Engineer: The target is a Hillarin-like protein from Neoptera, possibly just one domain of it: MNDKDEQTRLEMKHRKEEDDLYRKFAKQREAEDNRIKEEINNEWEKELERLTIRFEKELQTKRKRPDEQKVLTLKLQQERDNLEKNMTLRRDKKKESLTKKLLEHER

The starting nanobody, numbered sequentially along its chain, is: EVQLVESGGGLVQPGGSLRLSCAASGFIFELYYMAWFRQAPGKEREGVSGINPSDGRTYYADSVKGRFTISSDNAKNTVYLQMNSLRPEDTAVYYCARLVNPRALFDKSFGHIYWGKGTLVTVSS

Structure prediction before any mutation:
């Protein structure tokens, strides 16, 4: 019976198990990151559609007032920029919360 | 009713040029982003270029920067794609598209896109 051979075999098994665990964790994180991205982008697209429809209606009430139409178009651009900032912050917050949960599970 | 009508596709030799046009109707042109996508045989549709007609801001895929130029004529509700220094890998069906988010040009998770029917561009000797 050779204790050095058994020690080496256990060490290699342990390292393989660690590598398998890291690979599983990386796949879980990637899958959840993709889910968060799709959820946020779907809501972002719905908000953009609502915003655009609202501004189309307002523009129709001002069709003979080109200066007011230009002001509304600029306001739409600002509202799109604000929406992007808000959606990006929500995505980052969800990713941060996911990282916290995955680290707790790993423990 | 929303309509996007592409024209200007055809057969051209490598190094040649083509100009694509997209006439838009049925919506307030300046409220949206206009774009060109392309799909080569056996490949996924990909964003090529986009423009915001209200302020003239433009977007390009890295593979076409310096060779392609997008522009709009807001009075005619028309978007153009000037394609210069064409290569065989530019061979594709080119689609005019209307976007609510310019991120949809390069990110498939954004998908509120109204599509034209496409025009074929073939670059071959």
């Amino acid at each position: 019976m050779n204790d050095k051979d058994e020690q080496t075999r256990l060490e290699m098994k342990h390292r393989k198990e660690e590598d398998d665990l890291y690979r599983k964790f990386a796949k879980q994180r990637e899958a959840e990151d993709n889910r968060i991205k799709e959820e946020i982008n779907n809501e972002w697209e719905k908000e953009l559609e609502r915003l655009t429809i609202r501004f189309e209606k307002e523009l129709q009430t001002k069709r003979k007032r080109p200066d007011e139409q230009k002001v509304l178009t600029l306001k739409l651009q600002q509202e799109r920029d604000n929406l992007e900032k808000n959606m990006t912050l929500r995505r980052d917050k969800k990713k941060e919360s996911l990282t916290k949960k995955l680290l707790e599970h790993e423990r | 009713e929303v309509q996007l009508v592409e024209s200007g596709g055809g057969l051209v030799q490598p190094g040649g040029s083509l100009r694509l046009s997209c006439a838009a109707s049925g919506f307030i042109f300046e409220l949206y982003y206009m774009a060109w996508f392309r799909q080569a045989p056996g490949k996924e549709r990909e964003g090529v270029s986009g423009i915001n007609p209200s302020d003239g801001r433009t977007y390009y895929a890295d593979s076409v920067k310096g060779r392609f130029t997008i522009s709009s004529d807001n009075a005619k509700n028309t978007v153009y794609l000037q394609m210069n220094s064409l290569r065989p890998e530019d061979t594709a069906v080119y689609y005019c598209a209307r976007l609510v988010n310019p991120r949809a040009l390069f990110d498939k998770s954004f998908g509120h896109i109204y599509w034209g029917k496409g025009t074929l561009v073939t670059v071959s000797s």

Where does it sit?

Analyst: On a helical surface. The binder's CDR3 lies along the target's K37 to E49 stretch and reaches E84, while CDR1 meets target T52, E56, L59, L76, Q77 and R80. All structures and binding effects here come from computation, not measurement.

Engineer: What does F27Y, in the binder's CDR1, do?

Analyst: Predicted binding is unchanged. Either ring only grazes target E56, so the added hydroxyl has no evident partner. The starting design remains the baseline.

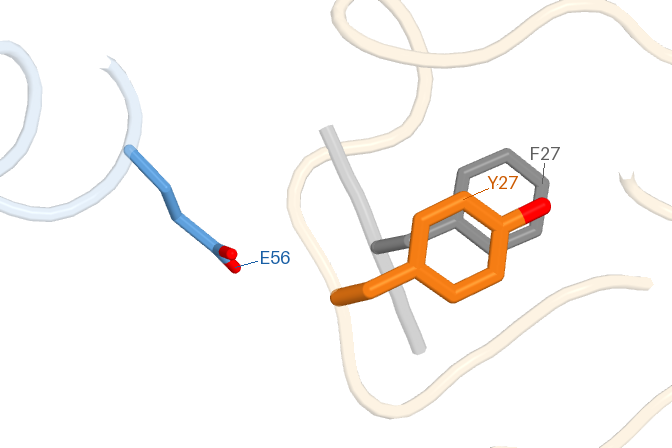
F27Y beside target E56, with the old side chain gray, the new one orange and target residues blue. Only one of the repeated predictions is pictured each time, with dashes for its possible hydrogen bonds; the discussion ignores those that don't recur across predictions.

Engineer: And D107M, in CDR3?

Analyst: That candidate is a poorer predicted binder. The aspartate forms a salt bridge with target K37, which neutral methionine cannot do. That may explain the loss, though the methionine has no reliable placement.

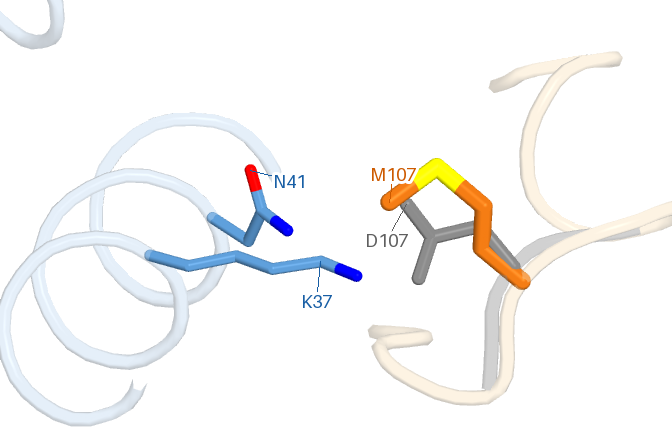
D107M, laid onto the earlier design's pose, near target K37 and N41.

Engineer: What about S54Y, in CDR2?

Analyst: Predicted affinity stays about level. Tyrosine rests against target T73, which serine only brushes, but binder H112 loses its packing on target E49. The extra bulk brings no net gain, so serine stays.

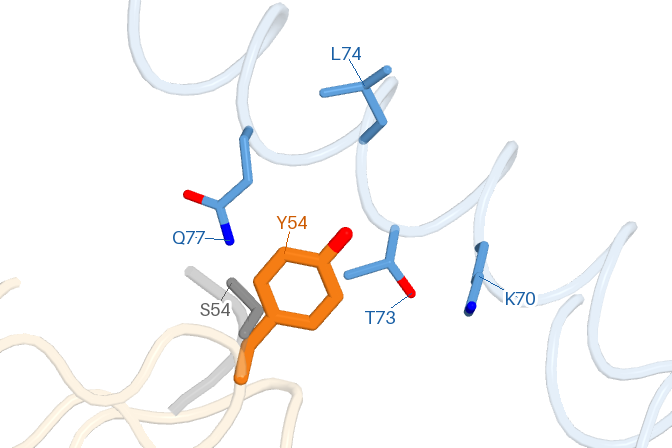
S54Y with target K70, T73, L74 and Q77.

Engineer: How does F110L, in CDR3, fare?

Analyst: It is predicted to destabilize the complex. The phenylalanine lies against target N41, W44 and E45. Leucine's position is uncertain, but it probably cannot replace that broad aromatic face.

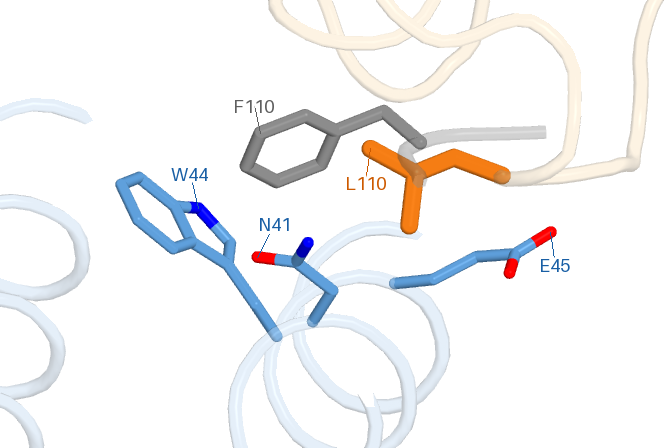
F110L with target N41, W44 and E45.

Engineer: Suppose CDR3 takes S109T and G111H together?

Analyst: Predicted binding is improved, and this becomes the baseline. Threonine keeps serine's hydrogen bond to target N41 and packs against K37 and E38. Where glycine hardly reaches target E45, histidine bonds to it through the backbone and also hydrogen-bonds to E38. Both suit this polar patch, and this candidate cannot divide the credit.

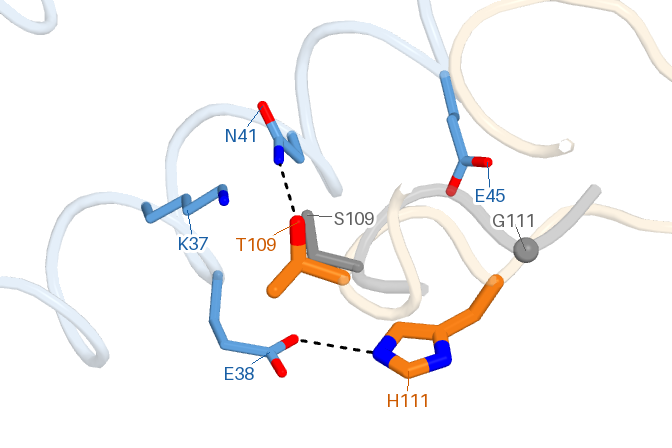
S109T and G111H with target K37, E38, N41 and E45.

Engineer: What happens with Y33F, in CDR1?

Analyst: There is no real shift in predicted affinity. Removing the hydroxyl costs the hydrogen bond to target Q77, while the ring still leans on R80. That bond appears dispensable.

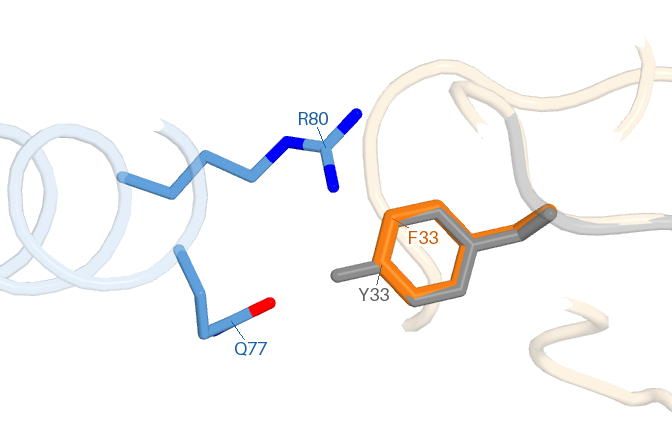
Y33F with target Q77 and R80.

Engineer: And Y33G at the same position?

Analyst: Predicted binding is again unchanged. Glycine makes no lasting contact, giving up both target Q77 and R80, while binder L31 picks up target T52. The ring seems to contribute little on this baseline, which keeps Y33.

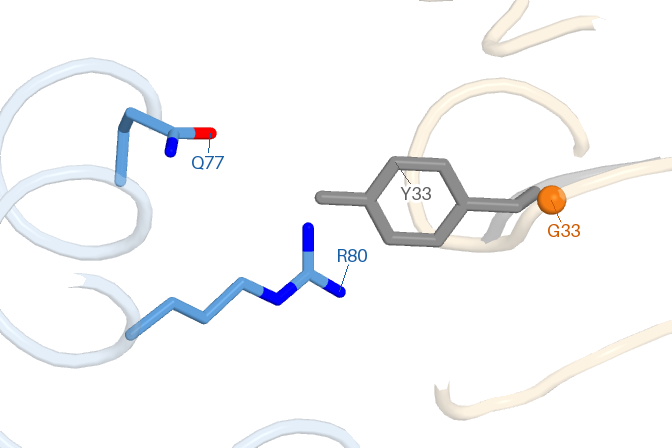
Y33G with target Q77 and R80.

Engineer: What does I28V do in CDR1?

Analyst: It is expected to be a stronger binder, and is carried forward. Valine keeps isoleucine's packing and backbone hydrogen bond with target E56. The gains are nearby: binder L31 meets target F55, Y32 packs on E56, and Y33 hydrogen-bonds to R80. Perhaps the shorter side chain lets the loop settle better.

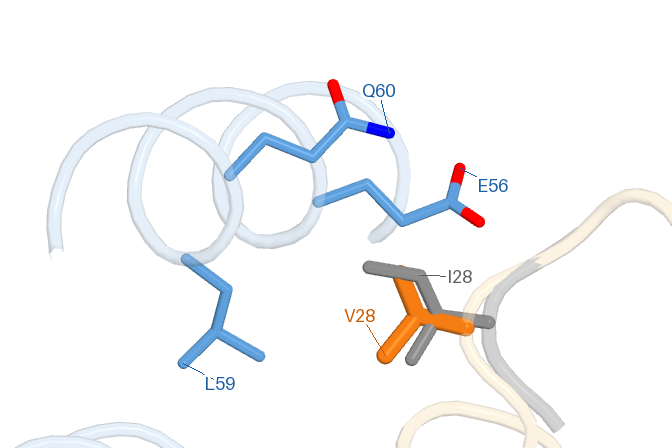
I28V with target E56, L59 and Q60.

Engineer: How about T109A, in CDR3?

Analyst: Predicted affinity is far lower. Alanine touches target N41 but cannot hydrogen-bond to it with its side chain, and the packing on K37 and E38 disappears. Binder Y33 and H111 also lose their bonds to target R80 and E38. The missing hydroxyl, methyl or both could be responsible.

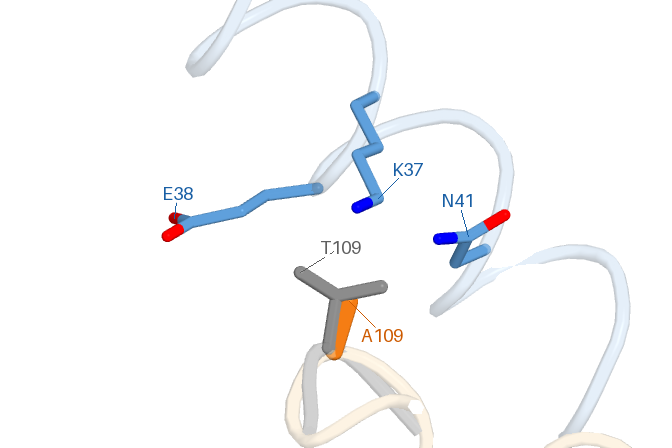
T109A with target K37, E38 and N41.

Engineer: And T109S?

Analyst: It is predicted to bind about as well as the baseline, which keeps threonine. Serine also gives up the packing on target K37 and E38, but retains the N41 hydrogen bond. Set beside alanine, this points to the hydroxyl as what matters, and hints that G111H supplies more of the earlier pair's gain.

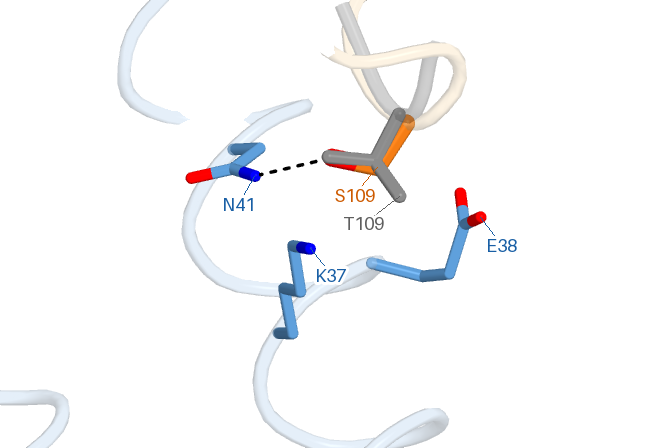
T109S with target K37, E38 and N41.

Engineer: What comes of N101F with R103L, both in CDR3?

Analyst: The pair is a much poorer predicted binder. In the baseline, asparagine sits against target L48, and arginine lies on W44 while forming a salt bridge with E84. Neither replacement can be placed with confidence. Losing the charge pair is a plausible cause, but the bulky phenylalanine could also be responsible.

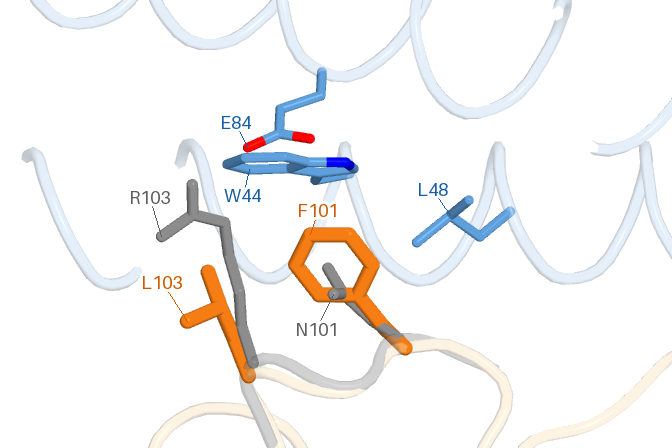
N101F and R103L with target W44, L48 and E84.

Engineer: And F110L combined with H112G in that loop?

Analyst: Predicted binding is greatly reduced. Leucine reaches target N41 and E45 but misses W44. Glycine gives up histidine's packing on target E45 and K46, its hydrogen bond to E49 and its backbone bond to E45. Binder Y33 and H111 lose their bonds to target R80 and E38 too. F110L is unfavorable alone on an earlier baseline, so the share due to H112G is unclear.

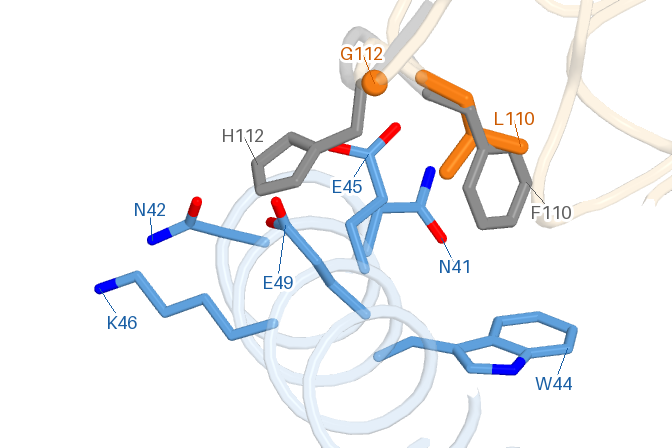
F110L and H112G with target N41, N42, W44, E45, K46 and E49.

Engineer: What about Y33Q, in CDR1?

Analyst: It is expected to be a weaker binder. Glutamine holds no stable contact, whereas tyrosine here hydrogen-bonds to target Q77 and R80 and packs on R80. Glycine also loses its contacts, yet without penalty, on the earlier baseline. The R80 bond that arrives with I28V might account for the difference, but the contacts do not settle it.

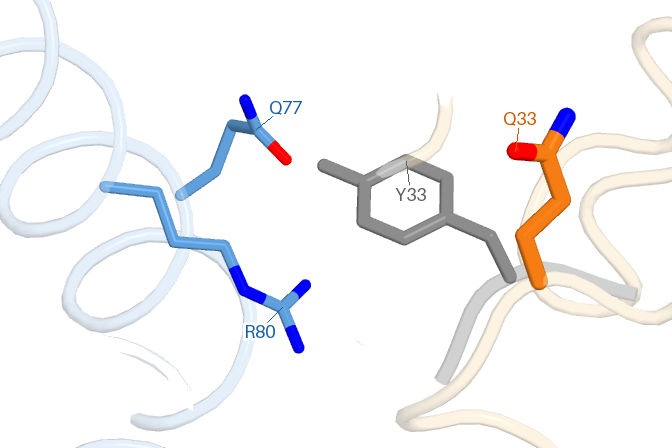
Y33Q with target Q77 and R80.

Engineer: How do Y32K in CDR1 and H112W in CDR3 do together?

Analyst: Predicted affinity is essentially the same, so neither is kept. Lysine stays on target T52 but exchanges tyrosine's E56 contacts for a salt bridge with E49. Tryptophan covers target E45, K46 and E49, hydrogen-bonding to N42 instead of E49. Meanwhile binder V28 loses its backbone bond to target E56, and L31 leaves F55. Gains and losses may cancel.

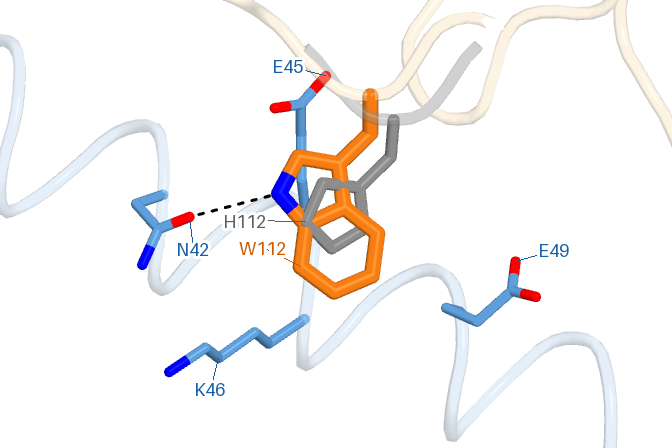
H112W with target N42, E45, K46 and E49.

Engineer: What is the effect of L31V, in CDR1?

Analyst: It is predicted to stabilize the complex and becomes the baseline. Valine keeps the packing on target E56 and L76 and the backbone bond to R80, trading F55 for T52 and L59. Binder V28 also reaches L59. A compact branched side chain may fit this partly hydrophobic patch more closely. The gain comes even though binder H111 loses its bond to target E38.

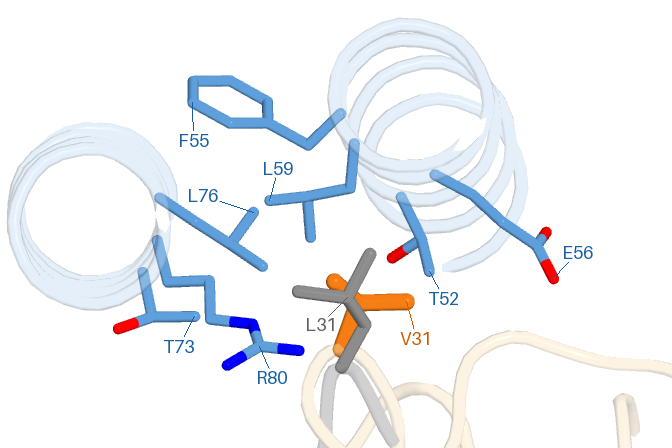
L31V with target T52, F55, E56, L59, T73, L76 and R80.

Engineer: And F110I, in CDR3?

Analyst: Predicted affinity is lower. Isoleucine keeps only target N41, losing W44 and E45. Binder R103 loses its salt bridge to target E84, and T109 slips off K37. New contacts from binder V100 and D107 evidently do not compensate. As with leucine, an aliphatic side chain seems a poor substitute for the ring.

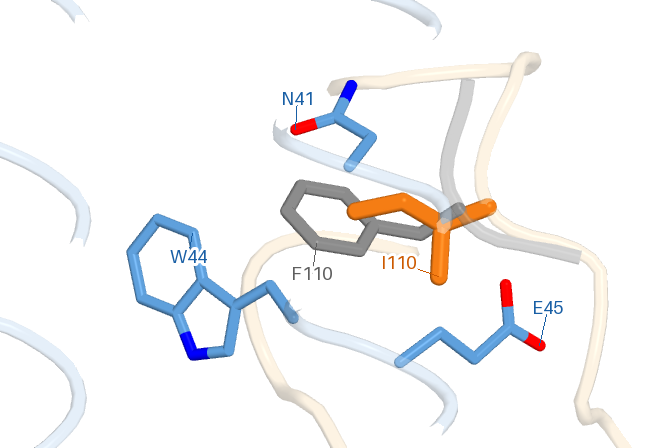
F110I with target N41, W44 and E45.

Engineer: What about F27I in CDR1 with S54F in CDR2?

Analyst: That candidate is a poorer predicted binder. Isoleucine skims target E56 just as phenylalanine does, and the new ring at 54 adds target L74 to the T73 contact. These contacts do not explain the decline, and neither mutation is tested alone.

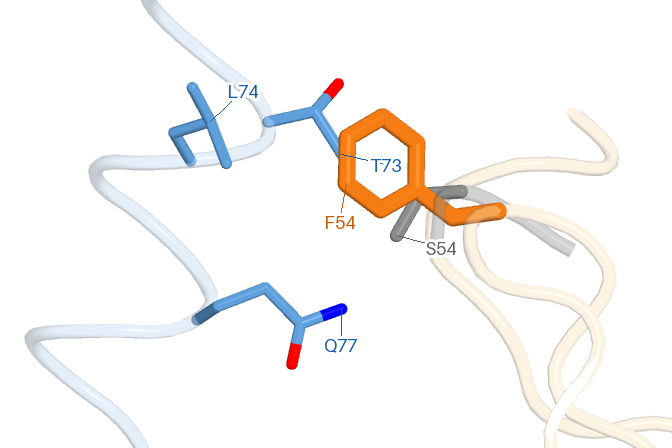
S54F with target T73, L74 and Q77.

Engineer: Which design comes out best overall?

Analyst: The one carrying I28V, L31V, S109T and G111H. Its predicted affinity is far higher than the starting design's, with moderate confidence in the modelled interface. Its sequence is: EVQLVESGGGLVQPGGSLRLSCAASGFVFEVYYMAWFRQAPGKEREGVSGINPSDGRTYYADSVKGRFTISSDNAKNTVYLQMNSLRPEDTAVYYCARLVNPRALFDKTFHHIYWGKGTLVTVSS

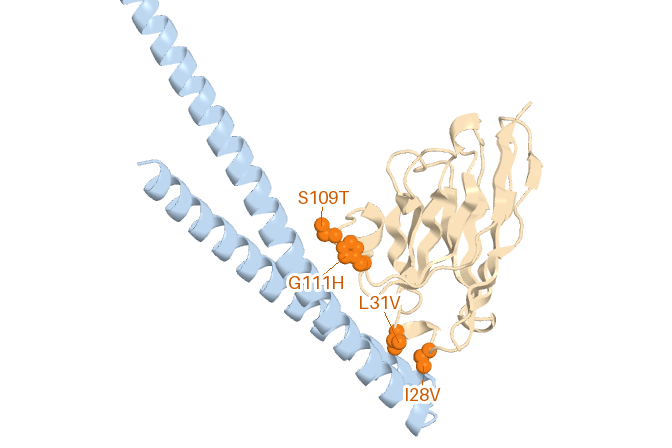
The final complex, with the target pale blue, the binder pale orange and side chains that differ from the start as orange spheres.

Engineer: So what does this target want from a binder?

Analyst: In CDR3, the predictions favor a small hydroxyl-bearing residue at 109 for target N41, phenylalanine at 110 against W44, and aspartate at 107 opposite K37. They also support keeping R103 for target E84 and histidines at 111 and 112 along E45, though those positions are only tested in pairs.

In CDR1, they favor compact valines at 28 and 31 around target E56 and L59, with Y32 on T52 and E56. Tyrosine at 33 is a reasonable choice beside target R80, although the evidence is mixed.

They argue against alanine at 109, leucine or isoleucine at 110, methionine at 107, glutamine at 33, and making 101 and 103 hydrophobic together. Added aromatic bulk at 54 shows no predicted benefit.